The target is a bacterial DUF1844 domain-containing protein, and the sequence used here may be only one domain of it. Its binding site spans two helical stretches, a loop following the first of them, and the N-terminal tip of the chain.

Target sequence: MDSEFFALVLMFQQSAMLHLGKMSNPSTGKTERNLVQAKMSVDILEMLSKKTKGNLDKDEEKFLANVLADAQLNYASEALKPGDPPESKKAPDVKSEAEEDGKAPAEDTGGDAPGQK

Starting nanobody (VHH): QVQLQESGGGLVQAGGSLRLSCAASGSIKHWKFMTWYRQAPGKQREWVATMQDDGSVLYASSVEGRFTLSRDNAKNTVYLQMNSLKPEDTAVYYCNLFADGWFYWGQGTQVTVSS

Modelled complex:
């Protein structure tokens, strides 16, 4: 069992969650949404699953399979959302720019909206 | 910056129990992937358990059914309940968080299981 393998898998799972807007960037405190980058992270996890088939122990296989399935489900769910994006709207598709960008200034989070800088 | 602090290690007889804590400081409202690793003397560090963003937990087969990982978000703390301990569980236990391209590690807490 290789701790570096689990760490590698987690790097791409967290990259996917960050770009799906499911995590705040710890450096900026802001969420972002970049479905292109999220998909790239999911595709890398899928590539790892394919390239390592038959070469993982049972714990490694279980871990990667669960992480990939979770990342795929989260990506699919976010790709279907029509208008509830994070602040960042850099998607190349017009659909992403049609999202309700005005909600970010309203700051509907559970925190103090007027005090949110 | 996230800082992680493990506690709860100690000496216990085989069959006993310990509860490890990993407390996180800093702004980790959305951290979701807390992992425990362990390292026995002279061995490679090995994966123990990972809590995923939906609260589900993946366990190494060597600990599944004996260890339970849980979270208290109000305290920014993750707990590893270790039951039915065996001498082979003797190791330094580390909590780890990966966020924004960076690994955050605690200092480790020693667990010693005597036969």
């Amino acid at each position: 069992m290789d701790s570096e393998f689990f760490a590698l898998v987690l790097m791409f799972q967290q990259s996917a969650m960050l770009h799906l807007g499911k995590m705040s960037n710890p450096s900026t405190g802001k969420t972002e949404r970049n479905l292109v980058q999220a998909k790239m992270s999911v595709d890398i996890l899928e590539m790892l699953s394919k390239k390592t088939k038959g070469n993982l122990d049972k714990d490694e296989e279980k871990f990667l399979a669960n992480v990939l399935a979770d990342a795929q489900l989260n990506y699919a769910s976010e790709a279907l959302k029509p208008g509830d994006p994070p602040e960042s709207k850099k998607a190349p598709d017009v659909k992403s720019e049609a999202e309700e960008d005005g909600k970010a200034p309203a700051e509907d989070t559970g925190g103090d909206a007027p005090g949110q800088k | 910056q996230v800082q992680l602090q493990e506690s709860g290690g100690g000496l216990v007889q085989a069959g006993g129990s310990l509860r490890l804590s990993c407390a996180a400081s800093g702004s980790i409202k959305h951290w979701k992937f807390m992992t425990w690793y362990r390292q026995a003397p002279g061995k490679q560090r090995e994966w123990v358990a990972t809590m995923q963003d939906d609260g589900s937990v993946l366990y190494a087969s060597s600990v599944e059914g004996r260890f339970t990982l849980s979270r208290d978000n109000a305290k920014n703390t993750v707990y590893l309940q270790m039951n039915s301990l065996k001498p082979e569980d003797t190791a330094v236990y580390y909590c780890n968080l990966f966020a924004d391209g960076w690994f955050y590690w605690g200092q480790g807490t020693q667990v010693t299981v005597s036969s």

None of these binders has been made or assayed, so every structure and every effect on binding is a prediction. Residues are numbered sequentially along each chain, without an antibody numbering scheme. Mutations always belong to the binder, and each variant is built on and compared with the template, the best design up to that point.

The first variant is Q52M+L58N, in CDR2. Q52 hydrogen-bonds to target Q13, while L58 lies against target F63 and N66. Predicted binding is improved, and the variant becomes the template. M52 now packs against Q13, and N58 keeps the F63 contact while hydrogen-bonding to N66, although binder Y59 loses a backbone hydrogen bond to target K62. An amide plausibly suits the polar N66 better than leucine does, but either mutation could account for the gain.

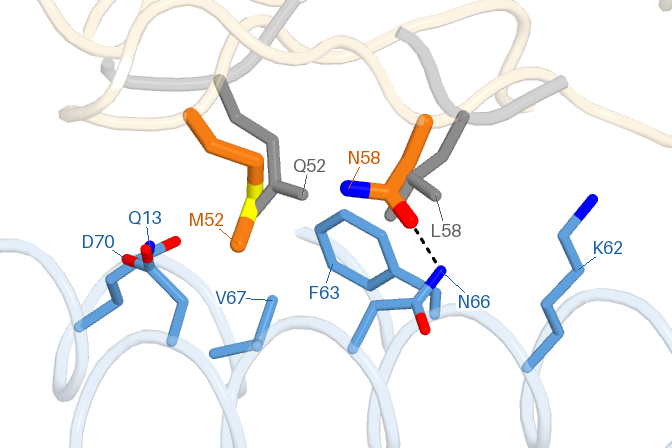
Q52M+L58N near target Q13, F63 and N66, with old side chains in gray, new ones in orange and target residues in blue. These views use one predicted model apiece and draw its polar contacts as dashes; a bond that most other predictions lack is treated as absent in the text.

Y59P+F103K changes a CDR2 tyrosine that only grazes target K62 and a CDR3 phenylalanine that rests on target A7 and M11. The variant ranks far worse. No reliable binding pose emerges. Lysine would bring a charge to a nonpolar patch, and proline could distort the backbone at position 59, so both are suspects.

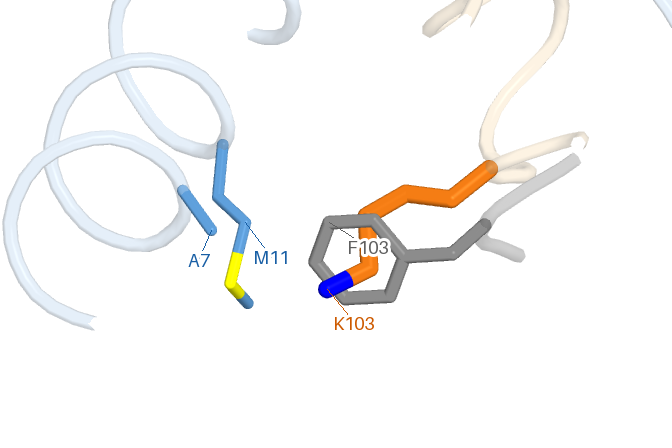
F103K beside target A7 and M11, with the variant overlaid on the template's pose.

K29N+T50Y pairs K29 in CDR1, which has no lasting target contact, with T50 in CDR2, which sits against target L10 and F63. The modelled interaction gets much weaker. The nanobody cannot be placed with confidence. Tyrosine may be too large for the space threonine fills, though a contribution from K29N cannot be excluded.

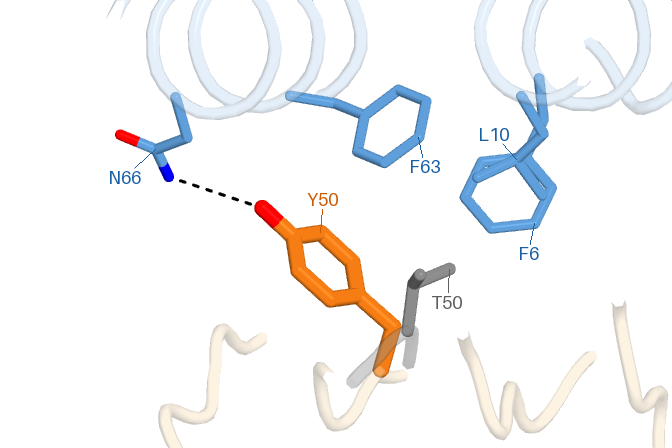
T50Y among target F6, L10, F63 and N66.

In Y59L+D100L, leucines replace the lightly engaged Y59 and the CDR3 aspartate that touches target P26. Predicted binding is essentially unchanged, and the template stays. L59 has no steady partner, while L100 lies against target P26 and S27. Binder H30 loses its contact with P26, and binder W47 its contact with target D59. Gains and losses may cancel, or these positions may simply be tolerant.

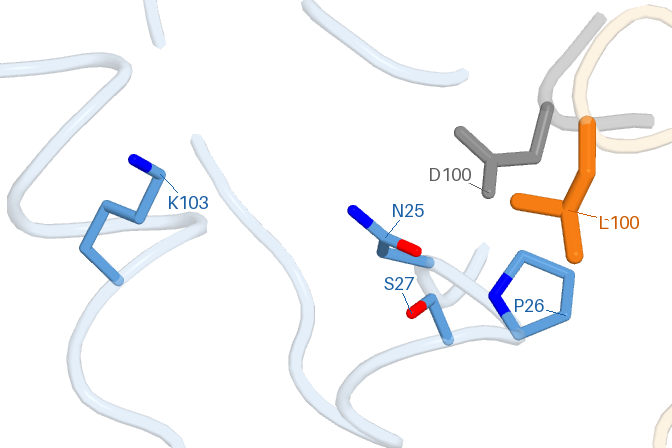
D100L next to target N25, P26 and S27.

F33L+F98H alters two aromatic residues. F33 in CDR1 contacts target Q13, Q14 and M23, and F98 in CDR3 contacts target M11 and Q14. This pair is expected to reduce affinity sharply. The predicted pose is too uncertain to read contacts from. Leucine is smaller than phenylalanine and histidine is smaller and more polar, so together they probably cover the first helix less well.

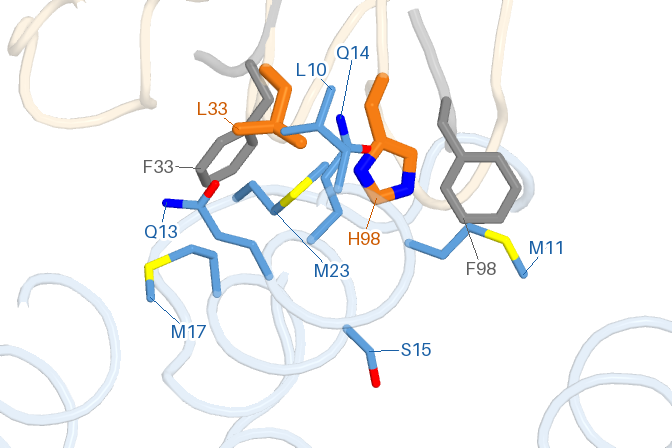
F33L+F98H near target M11, Q13, Q14 and M23, overlaid on the template's pose.

D53P removes a CDR2 aspartate that lies close to the like charge of target D70. On its own, it ranks far worse. The model finds no dependable pose. Any relief of repulsion seems outweighed, perhaps because proline restricts the backbone and lacks the amide hydrogen that could help hold the loop in shape.

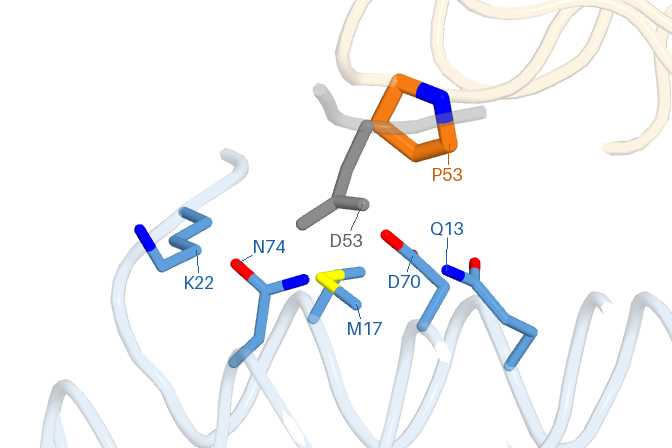
D53P with target Q13, M17 and D70.

T35F+F103Y enlarges T35, a CDR1 residue just brushing target L10, and adds a hydroxyl to the ring that rests on target A7 and M11. Predicted binding is reduced. The placement of the binder becomes uncertain. A ring at position 35 may crowd its neighbours, or the hydroxyl may suit the nonpolar patch poorly.

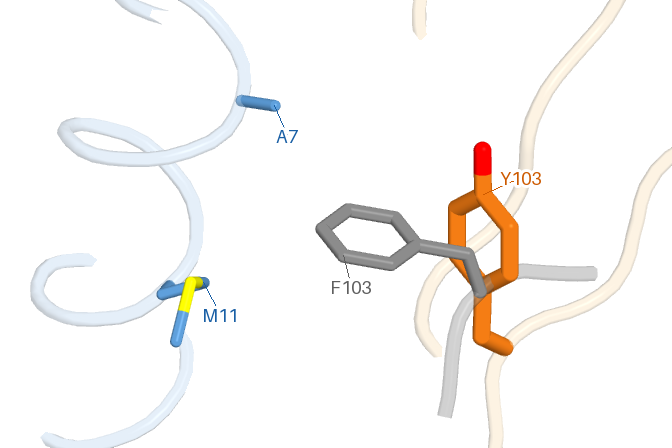
F103Y beside target A7 and M11, overlaid on the template's pose.

K29S+T35I changes K29, with no regular target partner, and T35, at the edge of target L10. The variant ranks much worse than the template. Again there is no trustworthy pose. Both replacements of T35 add nonpolar bulk, which suggests limited room there. However, both replacements of K29 also occur in lower-ranking variants, so the cause remains open.

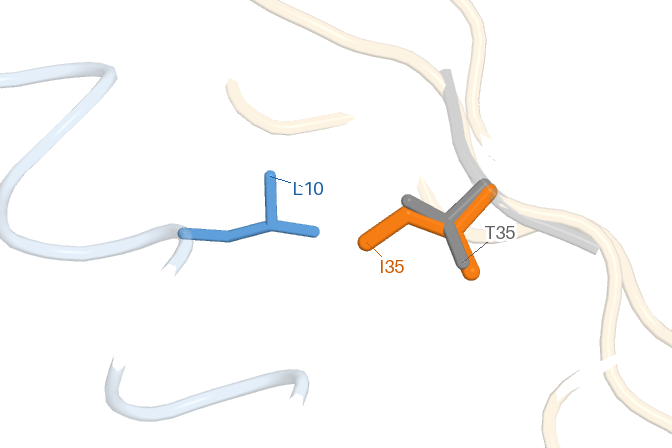
T35I near target L10, overlaid on the template's pose.

F98Y adds a hydroxyl to the CDR3 ring lying on target M11 and Q14. The mutation is expected to enhance affinity and is carried into the template. The pose shifts, and Y98 keeps both contacts while gaining a hydrogen bond with Q14 that involves the backbone. Tyrosine preserves the full six-membered ring, unlike the earlier histidine, and seems suited to a spot where nonpolar methionine meets polar glutamine.

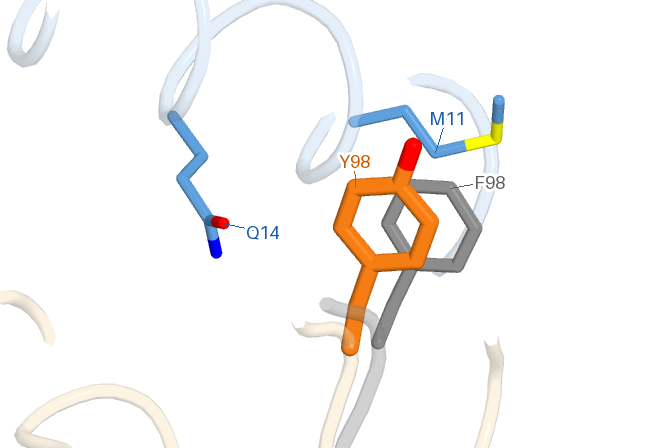
F98Y with target M11 and Q14, the previous binder overlaid on the new pose.

G101F places a large side chain on a CDR3 glycine that has no consistent target contact. The modelled interaction becomes far weaker. No convincing pose is found. Glycine can adopt backbone angles that are unfavorable for other residues, and the loop may need that freedom, or simply lack room for a ring.

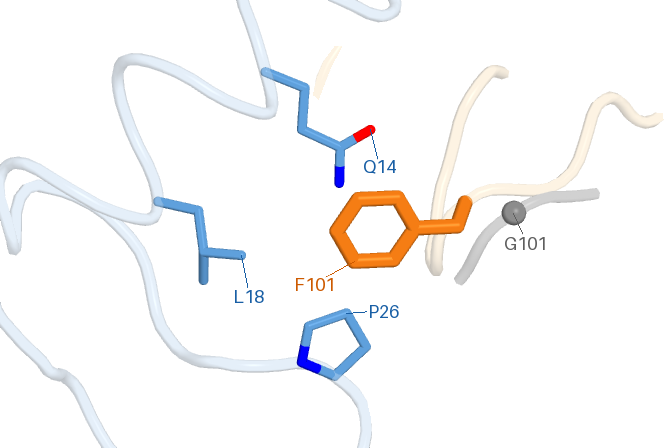
G101F near target Q14, L18 and P26.

F33Y+Y104I changes F33, now against target L10, Q13, Q14 and M23, and Y104, a CDR3 residue with no stable target contact. The variant ranks better, and both mutations join the template. Y33 keeps L10, Q13 and Q14 but leaves M23, while I104 remains without a partner. Binder R45 gains a backbone hydrogen bond with target S3, whereas binder W47 and M52 lose their contacts with target D59 and Q13, respectively. Tyrosine may suit the neighbouring glutamines, but the contacts do not clearly explain the gain, and an indirect effect of I104 is possible.

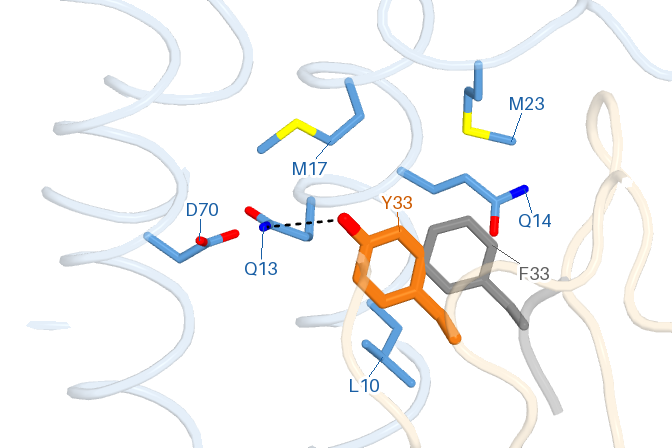
F33Y with target L10, Q13, Q14 and M23.

D54S neutralizes another CDR2 aspartate, which on this template sits near the negative charge of target D70. Predicted binding is reduced. S54 makes no steady contact, and binder Y33 regains target M23. These changes do not explain the loss. The aspartate may support the loop's shape, a reminder that nearby like charges need not mark a flaw.

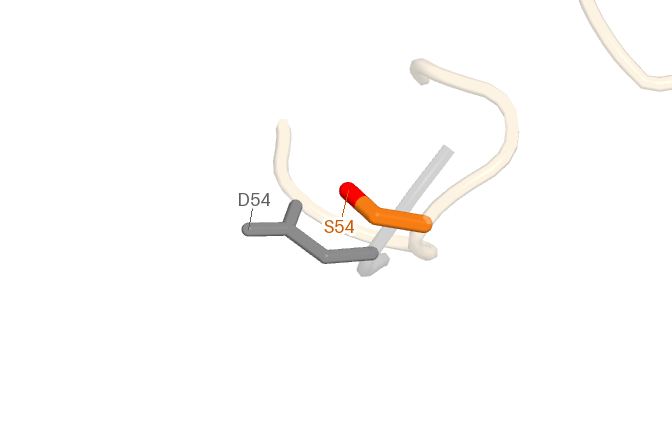
D54S, with no target residue close enough to be drawn.

G101F is tried on the current template, where the glycine still has no steady partner. It ranks far worse. F101 only skims target Q14. Binder E46, W47 and M52 pick up target M1, D59 and L10, respectively, but W47 leaves M1, and the R45 and Y98 hydrogen bonds to target S3 and Q14 disappear. The ring appears to disturb the fit while offering little itself.

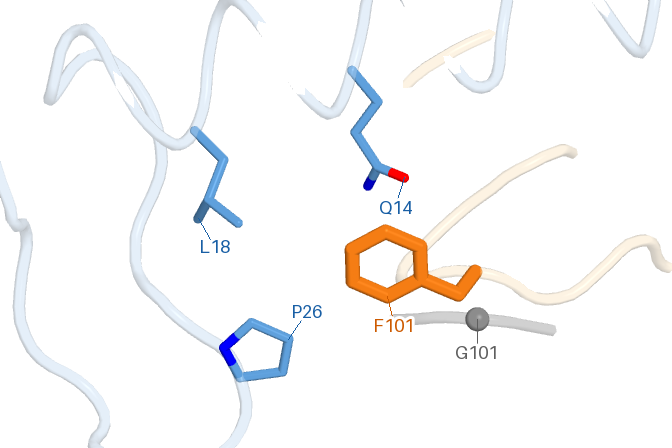
G101F beside target Q14, L18 and P26.

Y98F+G101F combines the same glycine replacement with a reversal at Y98, which packs against target M11 and hydrogen-bonds with Q14. A large drop in affinity is predicted. F98 contacts target L10, M11 and Q14, and F101 lies against Q14, S15 and L18, with a backbone hydrogen bond to Q14. Binder W47 trades target M1 for D59, and the hydrogen bonds from binder R45 to target S3 and from binder D100 to target S27 are lost. Even a well-engaged F101 does not rescue the variant, consistent with a cost to the loop's conformation.

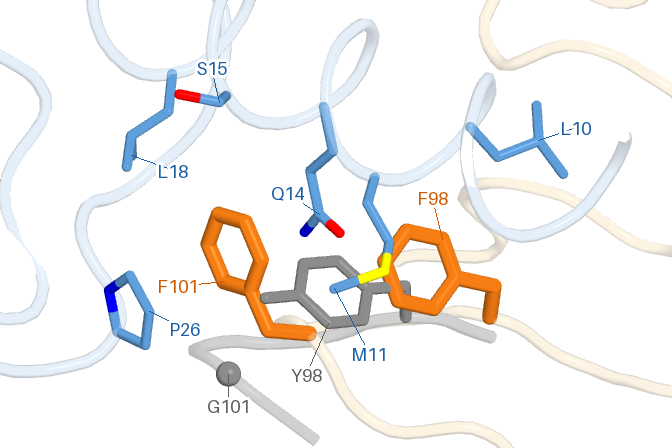
Y98F+G101F with target M11, Q14, S15 and L18.

W31F+G101F changes a CDR1 tryptophan along with the glycine, neither of which regularly touches the target. The modelled interaction gets weaker. Neither phenylalanine finds a partner, and binder W47 gains a contact with target D59. Losing the glycine is again the likely cause, though the contacts do not show why the penalty is smaller than for G101F alone.

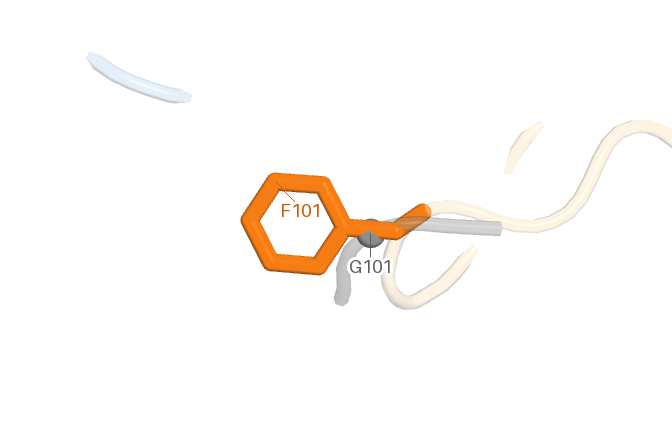
G101F, with no target residue near enough to show.

K32R+D100W enlarges K32 in CDR1, which rests on target M23, and D100, which hydrogen-bonds to target S27. The variant ranks worse. The pose shifts, with R32 reaching target Q14 as well as M23. W100 spreads over target Q14, L18, M23 and P26 and forms a backbone hydrogen bond with Q14. Binder W47, M52 and D53 also gain contacts, but the R45 and Y98 hydrogen bonds to target S3 and Q14 are lost. The extra bulk may buy contact at the price of a poorer overall fit.

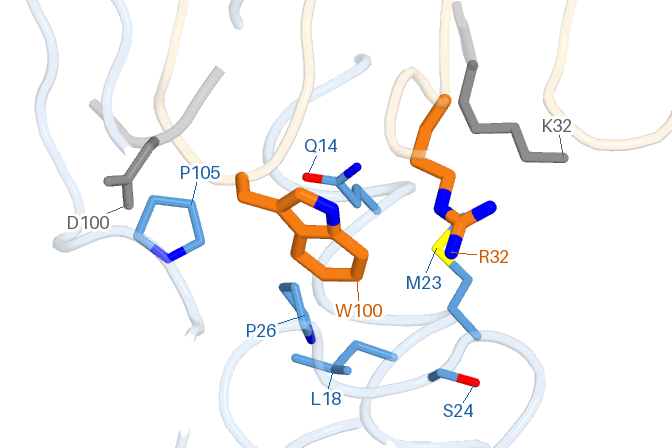
K32R+D100W near target Q14, L18, M23 and P26, with the template overlaid on the new pose.

W31F alone shrinks the CDR1 ring that has no lasting target contact. Predicted binding is about the same, so the mutation is not kept. F31 is likewise unengaged, and binder R45 loses its hydrogen bond with target S3, suggesting that this bond is not decisive by itself. The result also points to G101F as the source of the loss in W31F+G101F.

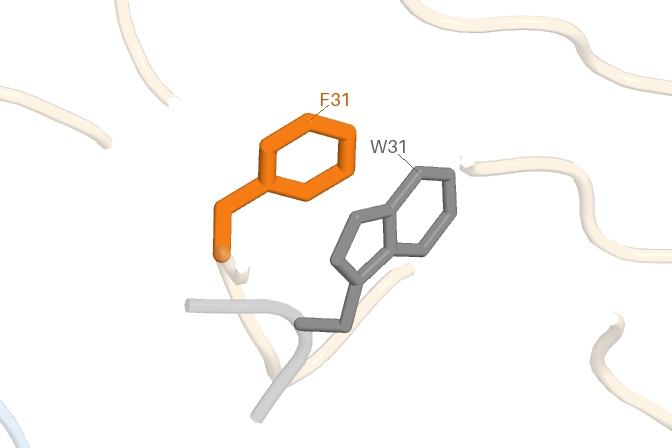
W31F, without any target residue in drawing range.

S56I puts a branched, nonpolar side chain at a CDR2 position with no steady target contact. The variant ranks level with the template, which is retained. I56 finds no partner either, so its added surface probably has nothing to pack against.

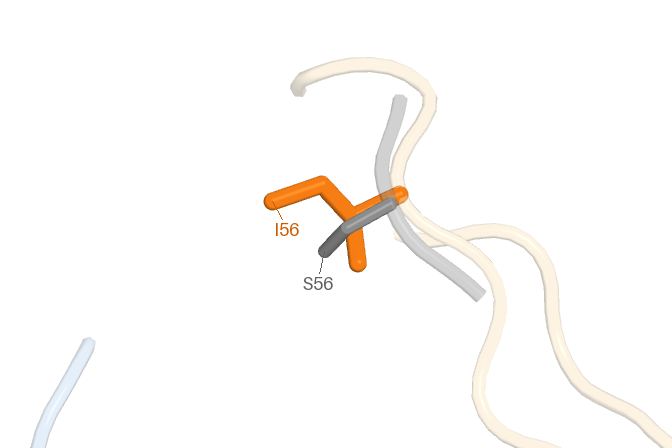
S56I, with no nearby target residue to display.

The best design overall is F33Y+Q52M+L58N+F98Y+Y104I. It ranks far better than the starting nanobody, although its interface is predicted with only moderate confidence.

Final sequence: QVQLQESGGGLVQAGGSLRLSCAASGSIKHWKYMTWYRQAPGKQREWVATMMDDGSVNYASSVEGRFTLSRDNAKNTVYLQMNSLKPEDTAVYYCNLYADGWFIWGQGTQVTVSS

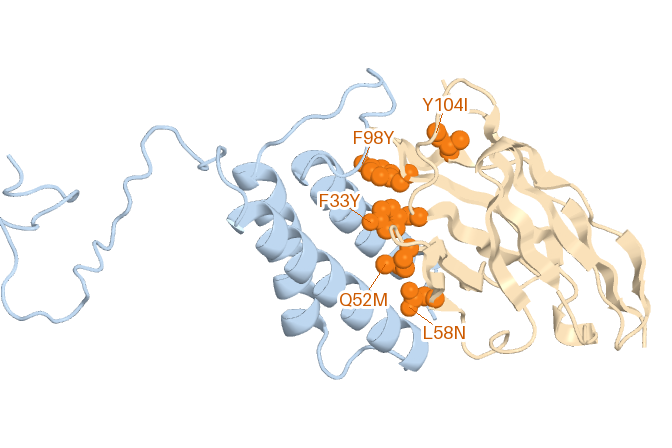
The final complex, with the target in pale blue, the binder in pale orange and side chains that differ from the start as orange spheres.

Against this target, the predictions favor aromatic side chains along the first helix: binder Y33 on target L10, Q13 and Q14, Y98 on M11 and Q14, and F103 on A7 and M11. Only at position 98 is the advantage of tyrosine isolated. Toward the second helix, they favor the pairing of a flexible, nonpolar M52, which ends up on target V67, with a polar N58 that touches F63 and hydrogen-bonds to N66. A compact T50 fits against target L10 and F63.

The binder's framework also carries the modelled interface, though it was never varied. W47 covers target M1, F6 and F63, Y37 and R45 meet S3, and S61 hydrogen-bonds to D59. Binder K32, A99 and D100 contact the target loop at M23, P26 and S27, respectively.

The predictions favor keeping binder G101, D53 and D54, and argue most clearly against phenylalanine at 101, proline at 53 and serine at 54. With less certainty, because these mutations came in pairs, they discourage extra bulk at 35 and 50, tryptophan at 100, proline at 59, smaller side chains at 33 and 98, and a charge at 103. Throughout, they reward a closer chemical match at existing contacts more than large side chains added to reach new ones.